Substitutions in a minibinder against a thioesterase domain protein

The target is a thioesterase domain-containing protein from Pseudomonadota.

Target sequence: MTDDFTRSQTFDIPADYNELPWHRGFGRQVGPLFEKRDASGLTRAFRVEEHHTNGMMNAHGGMLMTFADMAWGGAVEKDEDTWWVTIRLMCDFLSGANLGSFIEGRGEVVGVADDIITVEGRIWTGDKLLMRGTGIFKLIPRRDGAPGRG

Starting binder: GDEEFIELIREIAAELAEEVIDNVDDDDDDGVVVVSRTIPLDDDDDDEILMSATLRGDWTKEPDGSRIYNFELTVRLKTEKTSRYEIFRFTIRR

Backbone model:
Amino acid sequence: MTDDFTRSQTFDIPADYNELPWHRGFGRQVGPLFEKRDASGLTRAFRVEEHHTNGMMNAHGGMLMTFADMAWGGAVEKDEDTWWVTIRLMCDFLSGANLGSFIEGRGEVVGVADDIITVEGRIWTGDKLLMRGTGIFKLIPRRDGAPGRG
Amino acid sequence: GDEEFIELIREIAAELAEEVIDNVDDDDDDGVVVVSRTIPLDDDDDDEILMSATLRGDWTKEPDGSRIYNFELTVRLKTEKTSRYEIFRFTIRR
Repeated sequence: MTDDFTRSQTFDIPADYNELPWHRGFGRQVGPLFEKRDASGLTRAFRVEEHHTNGMMNAHGGMLMTFADMAWGGAVEKDEDTWWVTIRLMCDFLSGANLGSFIEGRGEVVGVADDIITVEGRIWTGDKLLMRGTGIFKLIPRRDGAPGRG
Repeated sequence: GDEEFIELIREIAAELAEEVIDNVDDDDDDGVVVVSRTIPLDDDDDDEILMSATLRGDWTKEPDGSRIYNFELTVRLKTEKTSRYEIFRFTIRR
């Protein structure tokens, strides 16, 4: 171990959230992401850290779209064997979020036709709505030997 | 204090890193690794605190045959109200 052992980040997450185990690919790079499930469904979340920001210390619009895909796509997951791809993502950018904001997102299934699932979604911080839109997702077979979704 | 906490985390990071390095496939030129541990903390009089540490890393093989590991350790301290996350970074050449 070199002398470069450093603490790079410190942040708090509400205790009812658990970290998503996305250790590969884009999910790793944009993480950490969190989720909780209650009687009303699945909510995903992240806290805006520096690597999520644009040059003005606000959550990058692309990060909010990425999060919408992950949070609203989560609404189609019945279990850990559910695999899906995004067909369409429509996002209305309503407000921004500063560095340090705790951002939550949720989708609700509004239509199912065979393996095509339509989701209406929202993203918010506290009581401020940041984004609303729709997602269309297609269920696909899990590939042999592939790791879990991330 | 905070210095004692950081020394504990450094010891845990080193231990997890050695376990990961020992388990890397010698045939690979690069890779990604993950290992986790949960460590109960005994000193909290009011709340039970569970500490978990997840080490993530990637490595590449250098022209001289050595490997450079880039590690990130995520430490979670969970209480009844919040989870504190602390993220540490370090490198190892082997």

Nothing here was measured: every structure and outcome is a computed prediction.

The first step is V32I/R89V. Binder Val32, in strand 1, has no steady target contact, while Arg89, in strand 4, hydrogen-bonds to target Ser8 and pairs backbones with Thr6. True or false: the variant binds less well than the starting design?

Prediction: true, far less well. Ile32 finds no partner, and Val89 keeps the pairing but only packs on Ser8. The lost hydrogen bond may contribute, though either substitution could be responsible.

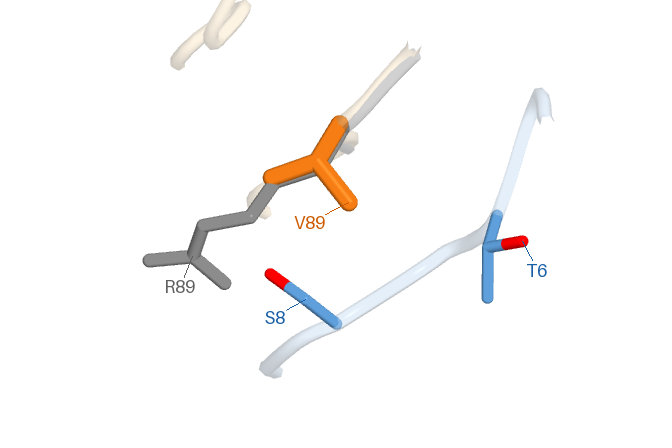
R89V by target Thr6 and Ser8, the old binder overlaid on the new pose, with the old side chain gray, the new orange and target residues blue. Here and below, any dashes link polar atoms that lie close in one sampled model; the text follows the consensus of the predictions, so the two can differ.

The starting sequence remains the working design. Its Arg56, in strand 2, rests on target His23 near the like-charged Arg28, and Phe90, in strand 4, covers target Met1, Asp4 and Phe5. Would R56K/F90L bind more weakly or more strongly?

Prediction: much more weakly. No reliable pose emerges. Leucine may be too small to replace the ring, but Lys56 is also a suspect.

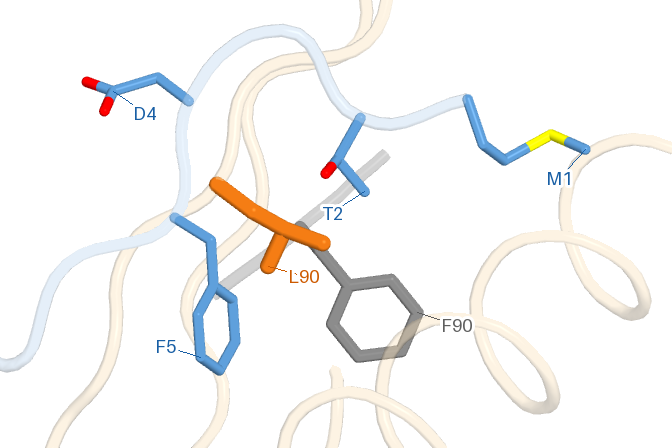
F90L with target Met1, Thr2, Asp4 and Phe5.

R56I/I87K changes binder Arg56 again, along with Ile87, which pairs with the backbone of target Ser8 and Gln9 and packs on Gln9 and Phe11. Does it help or hurt?

Prediction: it hurts. Lys87 preserves those contacts, but Ile56 loses His23. That loss could matter, as could placing a charge beside target Phe11.

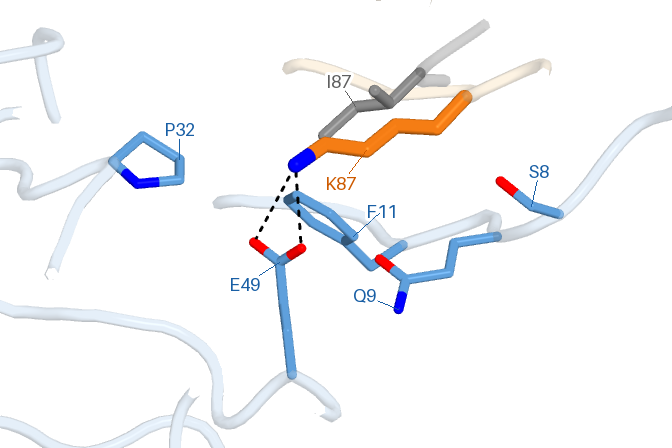
I87K with target Ser8, Gln9 and Phe11.

Binder Ile9, in helix 1, grazes target Phe5, and Phe88, in strand 4, lies across target Phe5, Thr6 and Arg7. Does I9M/F88A sacrifice binding strength?

Prediction: yes, a great deal. The binder cannot be placed with confidence. Removing a broad ring seems the likelier cause, although Met9 is not tested alone.

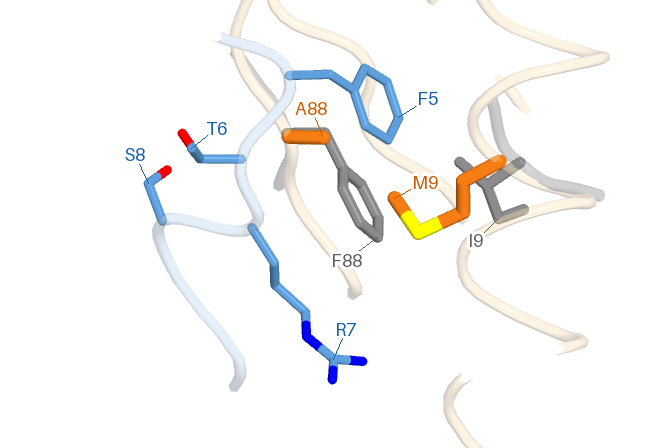
I9M/F88A overlaid on the earlier pose, near target Phe5, Thr6 and Arg7.

V32A/F88L shortens the binder's noncontacting Val32 and puts leucine against that same target patch. Does it do anything to binding?

Prediction: yes, it weakens it sharply. Again the pose is uncertain. Both variants lack Phe88, suggesting that the patch needs a flat aromatic face more than mere hydrophobicity.

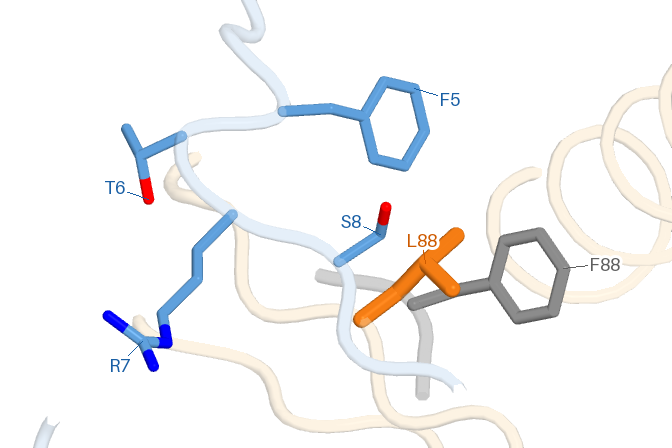
F88L with target Phe5, Thr6, Arg7 and Ser8.

Binder Arg10, in helix 1, touches target Phe5. Glu86, in strand 4, packs on target Arg7 and Thr10 and forms a salt bridge with the arginine. In which direction does R10K/E86D push binding?

Prediction: downward. Lys10 still touches Phe5, and Asp86 keeps the bridge and hydrogen-bonds to Thr10. Elsewhere, binder Ile6 leaves Arg7 and Arg84 loses its bridge to target Asp12, but the cause remains unclear.

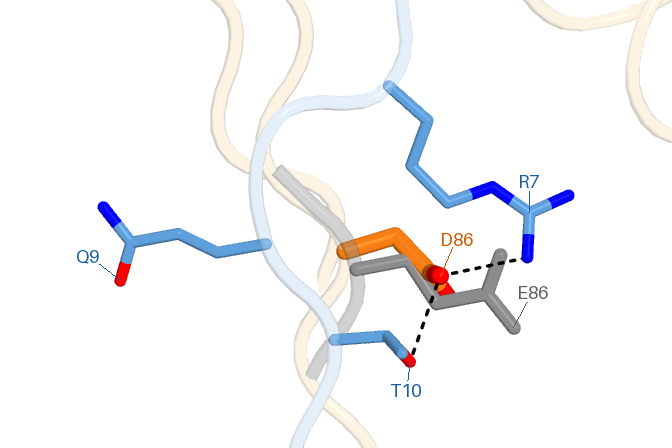
E86D with target Arg7, Gln9 and Thr10.

Binder Lys78, in strand 3, and Glu80, in the following loop, both brush target Ala15, and Lys78 also skims Asn18. True or false: K78R/E80K binds less well than the working design?

Prediction: true, binding falls. Arg78 gains a hydrogen bond to the Ala15 backbone and Lys80 stays peripheral, so the contacts do not explain it.

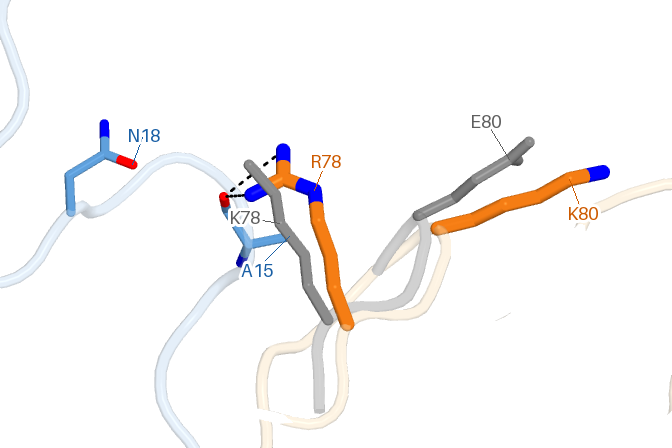
K78R/E80K with target Ala15 and Asn18.

The binder's loop residue Glu48 has no lasting target contact, and Thr82, opening strand 4, lightly touches target Ile13, Pro14 and Ala15. Would E48D/T82G bind more weakly or more strongly?

Prediction: far more weakly. Neither new residue holds the target, and binder Lys81 loses its backbone bond to Ala15. Flexible glycine may let the strand's end fray.

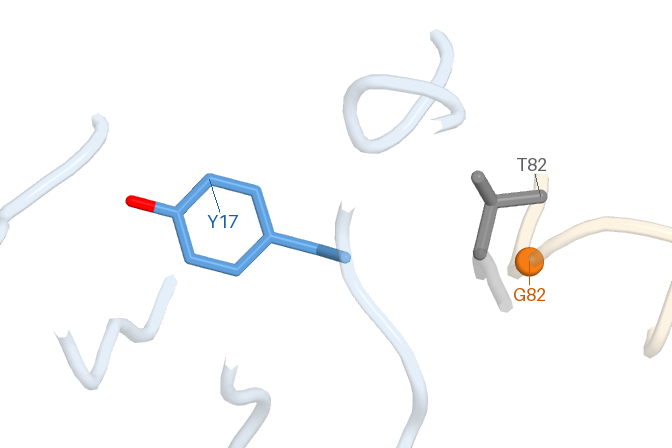
T82G near target Tyr17, the old binder overlaid on the new pose.

R56K/R89T replaces the binder arginines that meet target His23 and Ser8. Does it help or hurt?

Prediction: it hurts badly. Lys56 packs on His23 and adds a hydrogen bond, while Thr89 keeps only the backbone pairing with target Thr6. As in the first step, the bond to Ser8 disappears, which may matter in this design.

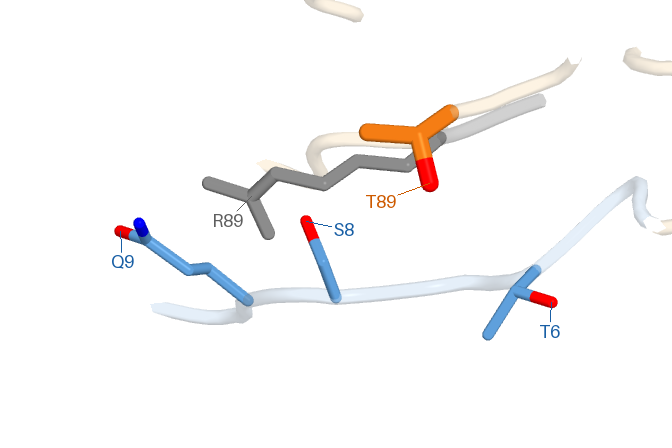
R89T with target Thr6, Ser8 and Gln9.

Binder Asp2, in helix 1, forms a salt bridge with target Arg7. Arg84, in strand 4, forms one with target Asp12 and also packs on Thr10. Does D2F/R84V sacrifice strength?

Prediction: yes, heavily. No dependable pose remains. Hydrophobic side chains cannot form either bridge, a plausible cause, though their shares cannot be separated.

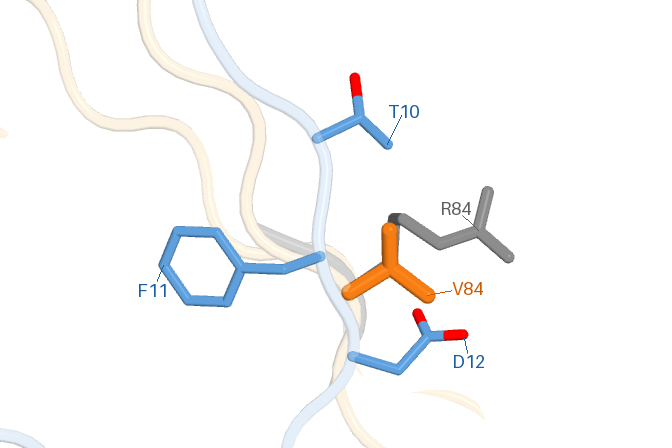
R84V overlaid on the earlier pose, near target Thr10, Phe11 and Asp12.

T74S/E86D alters binder Thr74, in strand 3, which just reaches target Glu19, and shortens the acid facing target Arg7 and Thr10. Does it do anything to binding?

Prediction: yes, it strengthens it, and this becomes the working design. Ser74 hydrogen-bonds to Glu19, and Asp86 bonds to Thr10 while holding Arg7. Both new bonds may help, but Asp86 fared worse alongside Lys10, so its company seems to matter.

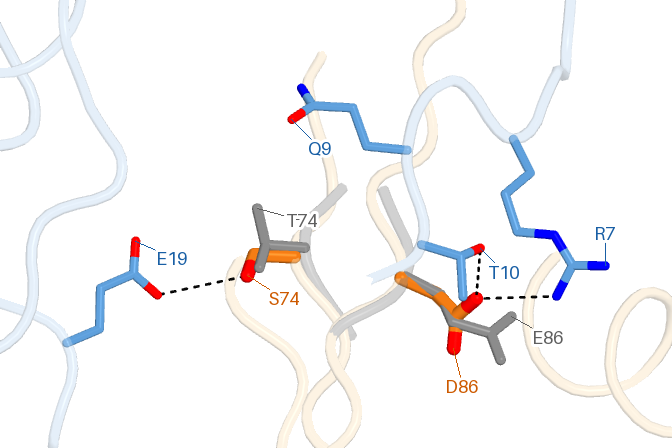
T74S/E86D with target Arg7, Thr10 and Glu19.

Binder Ser83, in strand 4, pairs backbones with target Ile13, and Phe88 still covers target Phe5 through Arg7. In which direction does S83D/F88L push binding?

Prediction: steeply downward. As with every variant lacking Phe88, no convincing pose appears. Aspartate, a poor strand former, may add to the damage.

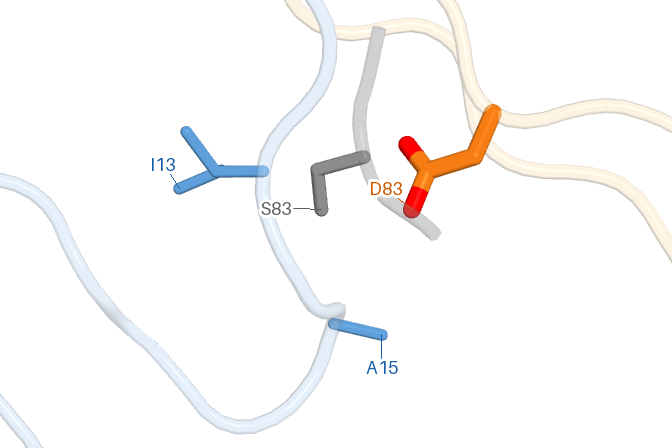
S83D overlaid on the earlier pose, near target Ile13 and Ala15.

In the working design, Arg56 now forms a salt bridge with target Glu19 while resting on His23, and Arg84 bridges to target Asp12. True or false: R56Q/R84K binds less well?

Prediction: true, it binds less well. Gln56 hydrogen-bonds to His23, but both bridges vanish and Lys84 sits near the like-charged target Arg7. Poorer charge pairing is a possible reason.

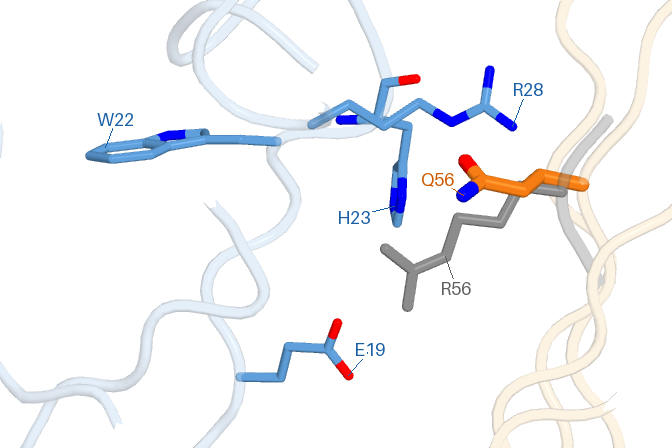
R56Q with target Glu19, Trp22, His23 and Arg28.

Binder Ala13, in helix 1, packs on target Phe5, and Asn70, in strand 3, hardly meets target Arg28. Would A13I/N70F bind more weakly or more strongly?

Prediction: probably neither, and the working design stays. Ile13 still packs on Phe5 and Phe70 remains marginal. Gains and losses elsewhere may cancel.

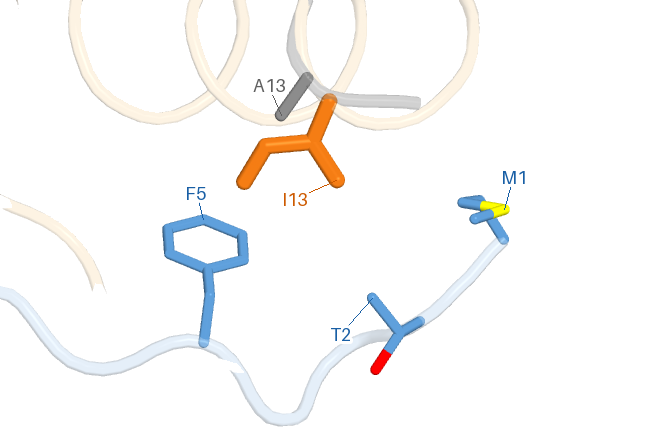
A13I with target Met1, Thr2 and Phe5.

I9Y/F90Y puts tyrosines where the binder grazes target Phe5 and where it covers Met1, Asp4 and Phe5. Does it help or hurt?

Prediction: neither, so it is not kept. Both tyrosines reproduce the old contacts. Tolerating tyrosine at 90, after the drop in the variant with leucine, suggests that the ring is what counts.

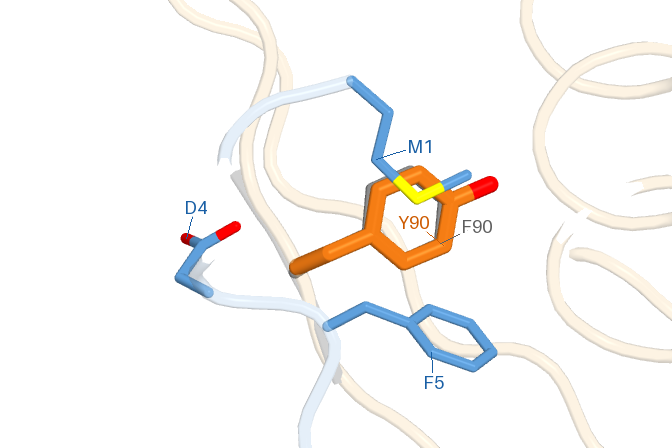
F90Y with target Met1, Asp4 and Phe5.

Binder Arg76, in strand 3, hydrogen-bonds to target Asn18 and the backbones of Ala15 and Tyr17, while Arg84 holds target Asp12. Does R76E/R84A sacrifice strength?

Prediction: yes, severely. Glu76 loses contact, and Ala84 scarcely reaches target Phe11 and Asp12. Glutamate cannot donate hydrogen bonds to backbone carbonyls, which, with the missing bridge, probably explains the fall.

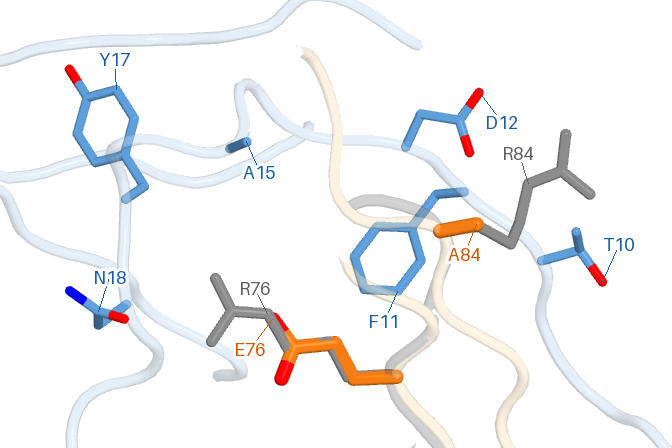
R76E/R84A with target Asp12, Ala15, Tyr17 and Asn18.

I9A/D58E trims the binder residue skimming target Phe5 and lengthens Asp58, in strand 2, which has a salt bridge to target Arg28. Does it do anything to binding?

Prediction: yes, it strengthens it, and both substitutions are carried forward. Ala9 still only skims Phe5, Glu58 has no steady partner, and binder Ser74 loses its bond to target Glu19. These contacts do not account for the gain.

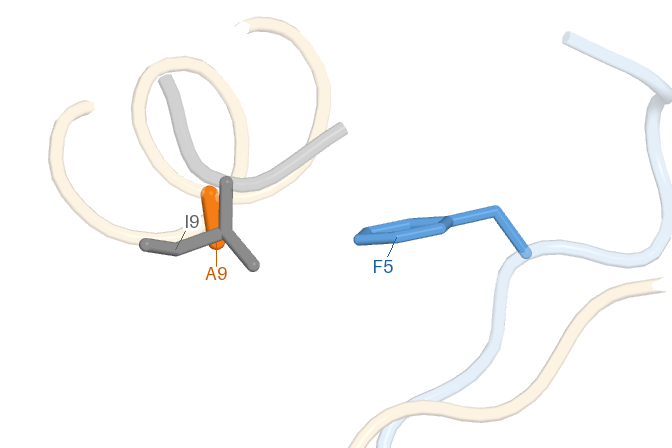
I9A with target Phe5.

Binder Arg10 now packs on target Met1 and Phe5, and Arg89 makes only its backbone pairing with target Thr6. In which direction does R10K/R89V push binding?

Prediction: nowhere much, so the working design stands. Lys10 keeps both contacts, and Val89 keeps the pairing and packs on target Ser8. Valine may be tolerated now because there is no bond to Ser8 left to lose.

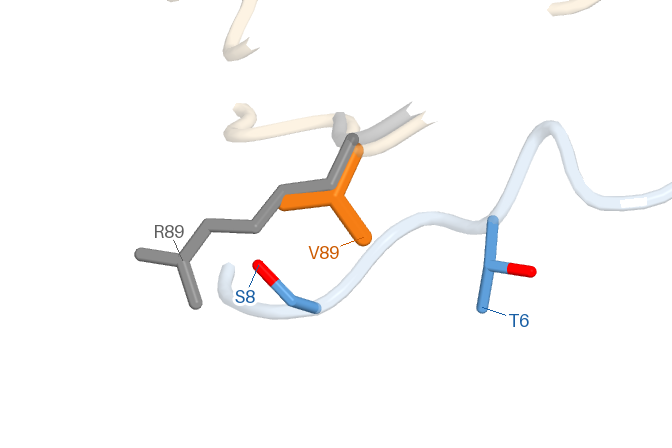
R89V with target Thr6 and Ser8.

The best design carries I9A/D58E/T74S/E86D and is predicted to bind far better than the start, with a confidently modelled interface.

Final binder: GDEEFIELAREIAAELAEEVIDNVDDDDDDGVVVVSRTIPLDDDDDDEILMSATLRGEWTKEPDGSRIYNFELSVRLKTEKTSRYDIFRFTIRR

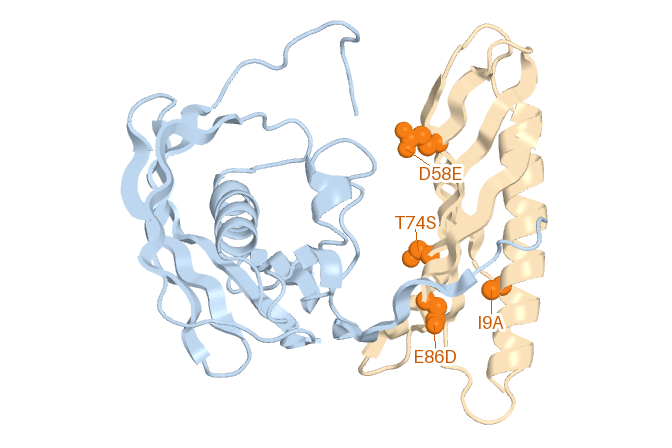
The final complex, with the target pale blue, the binder pale orange and side chains that differ from the start as orange spheres.

What does this target want? The predictions favor a binder strand, roughly residues 81 to 91, hydrogen-bonded along the target's N-terminal stretch up to Ala15. They favor aromatic rings on it: Phe88 over target Phe5 through Arg7, phenylalanine or tyrosine at 90 over Met1 and Phe5, and the unvaried Tyr85 against Phe11, Ile13 and Phe34.

Around that strand, they favor acids at binder positions 2 and 86 for target Arg7, Arg76 for the target loop from Ala15 to Asn18, and Arg56 on target His23. Binder Glu72 supplies the final salt bridge to target Arg28. Arginine also looks safest at binder position 84, although its bridge to target Asp12 is absent from the final model.

The predictions argue against shrinking the rings at binder positions 88 and 90, putting glycine at 82 or reversing the charge at 76. Since every substitution came with a partner, each of these preferences is an inference from pairs.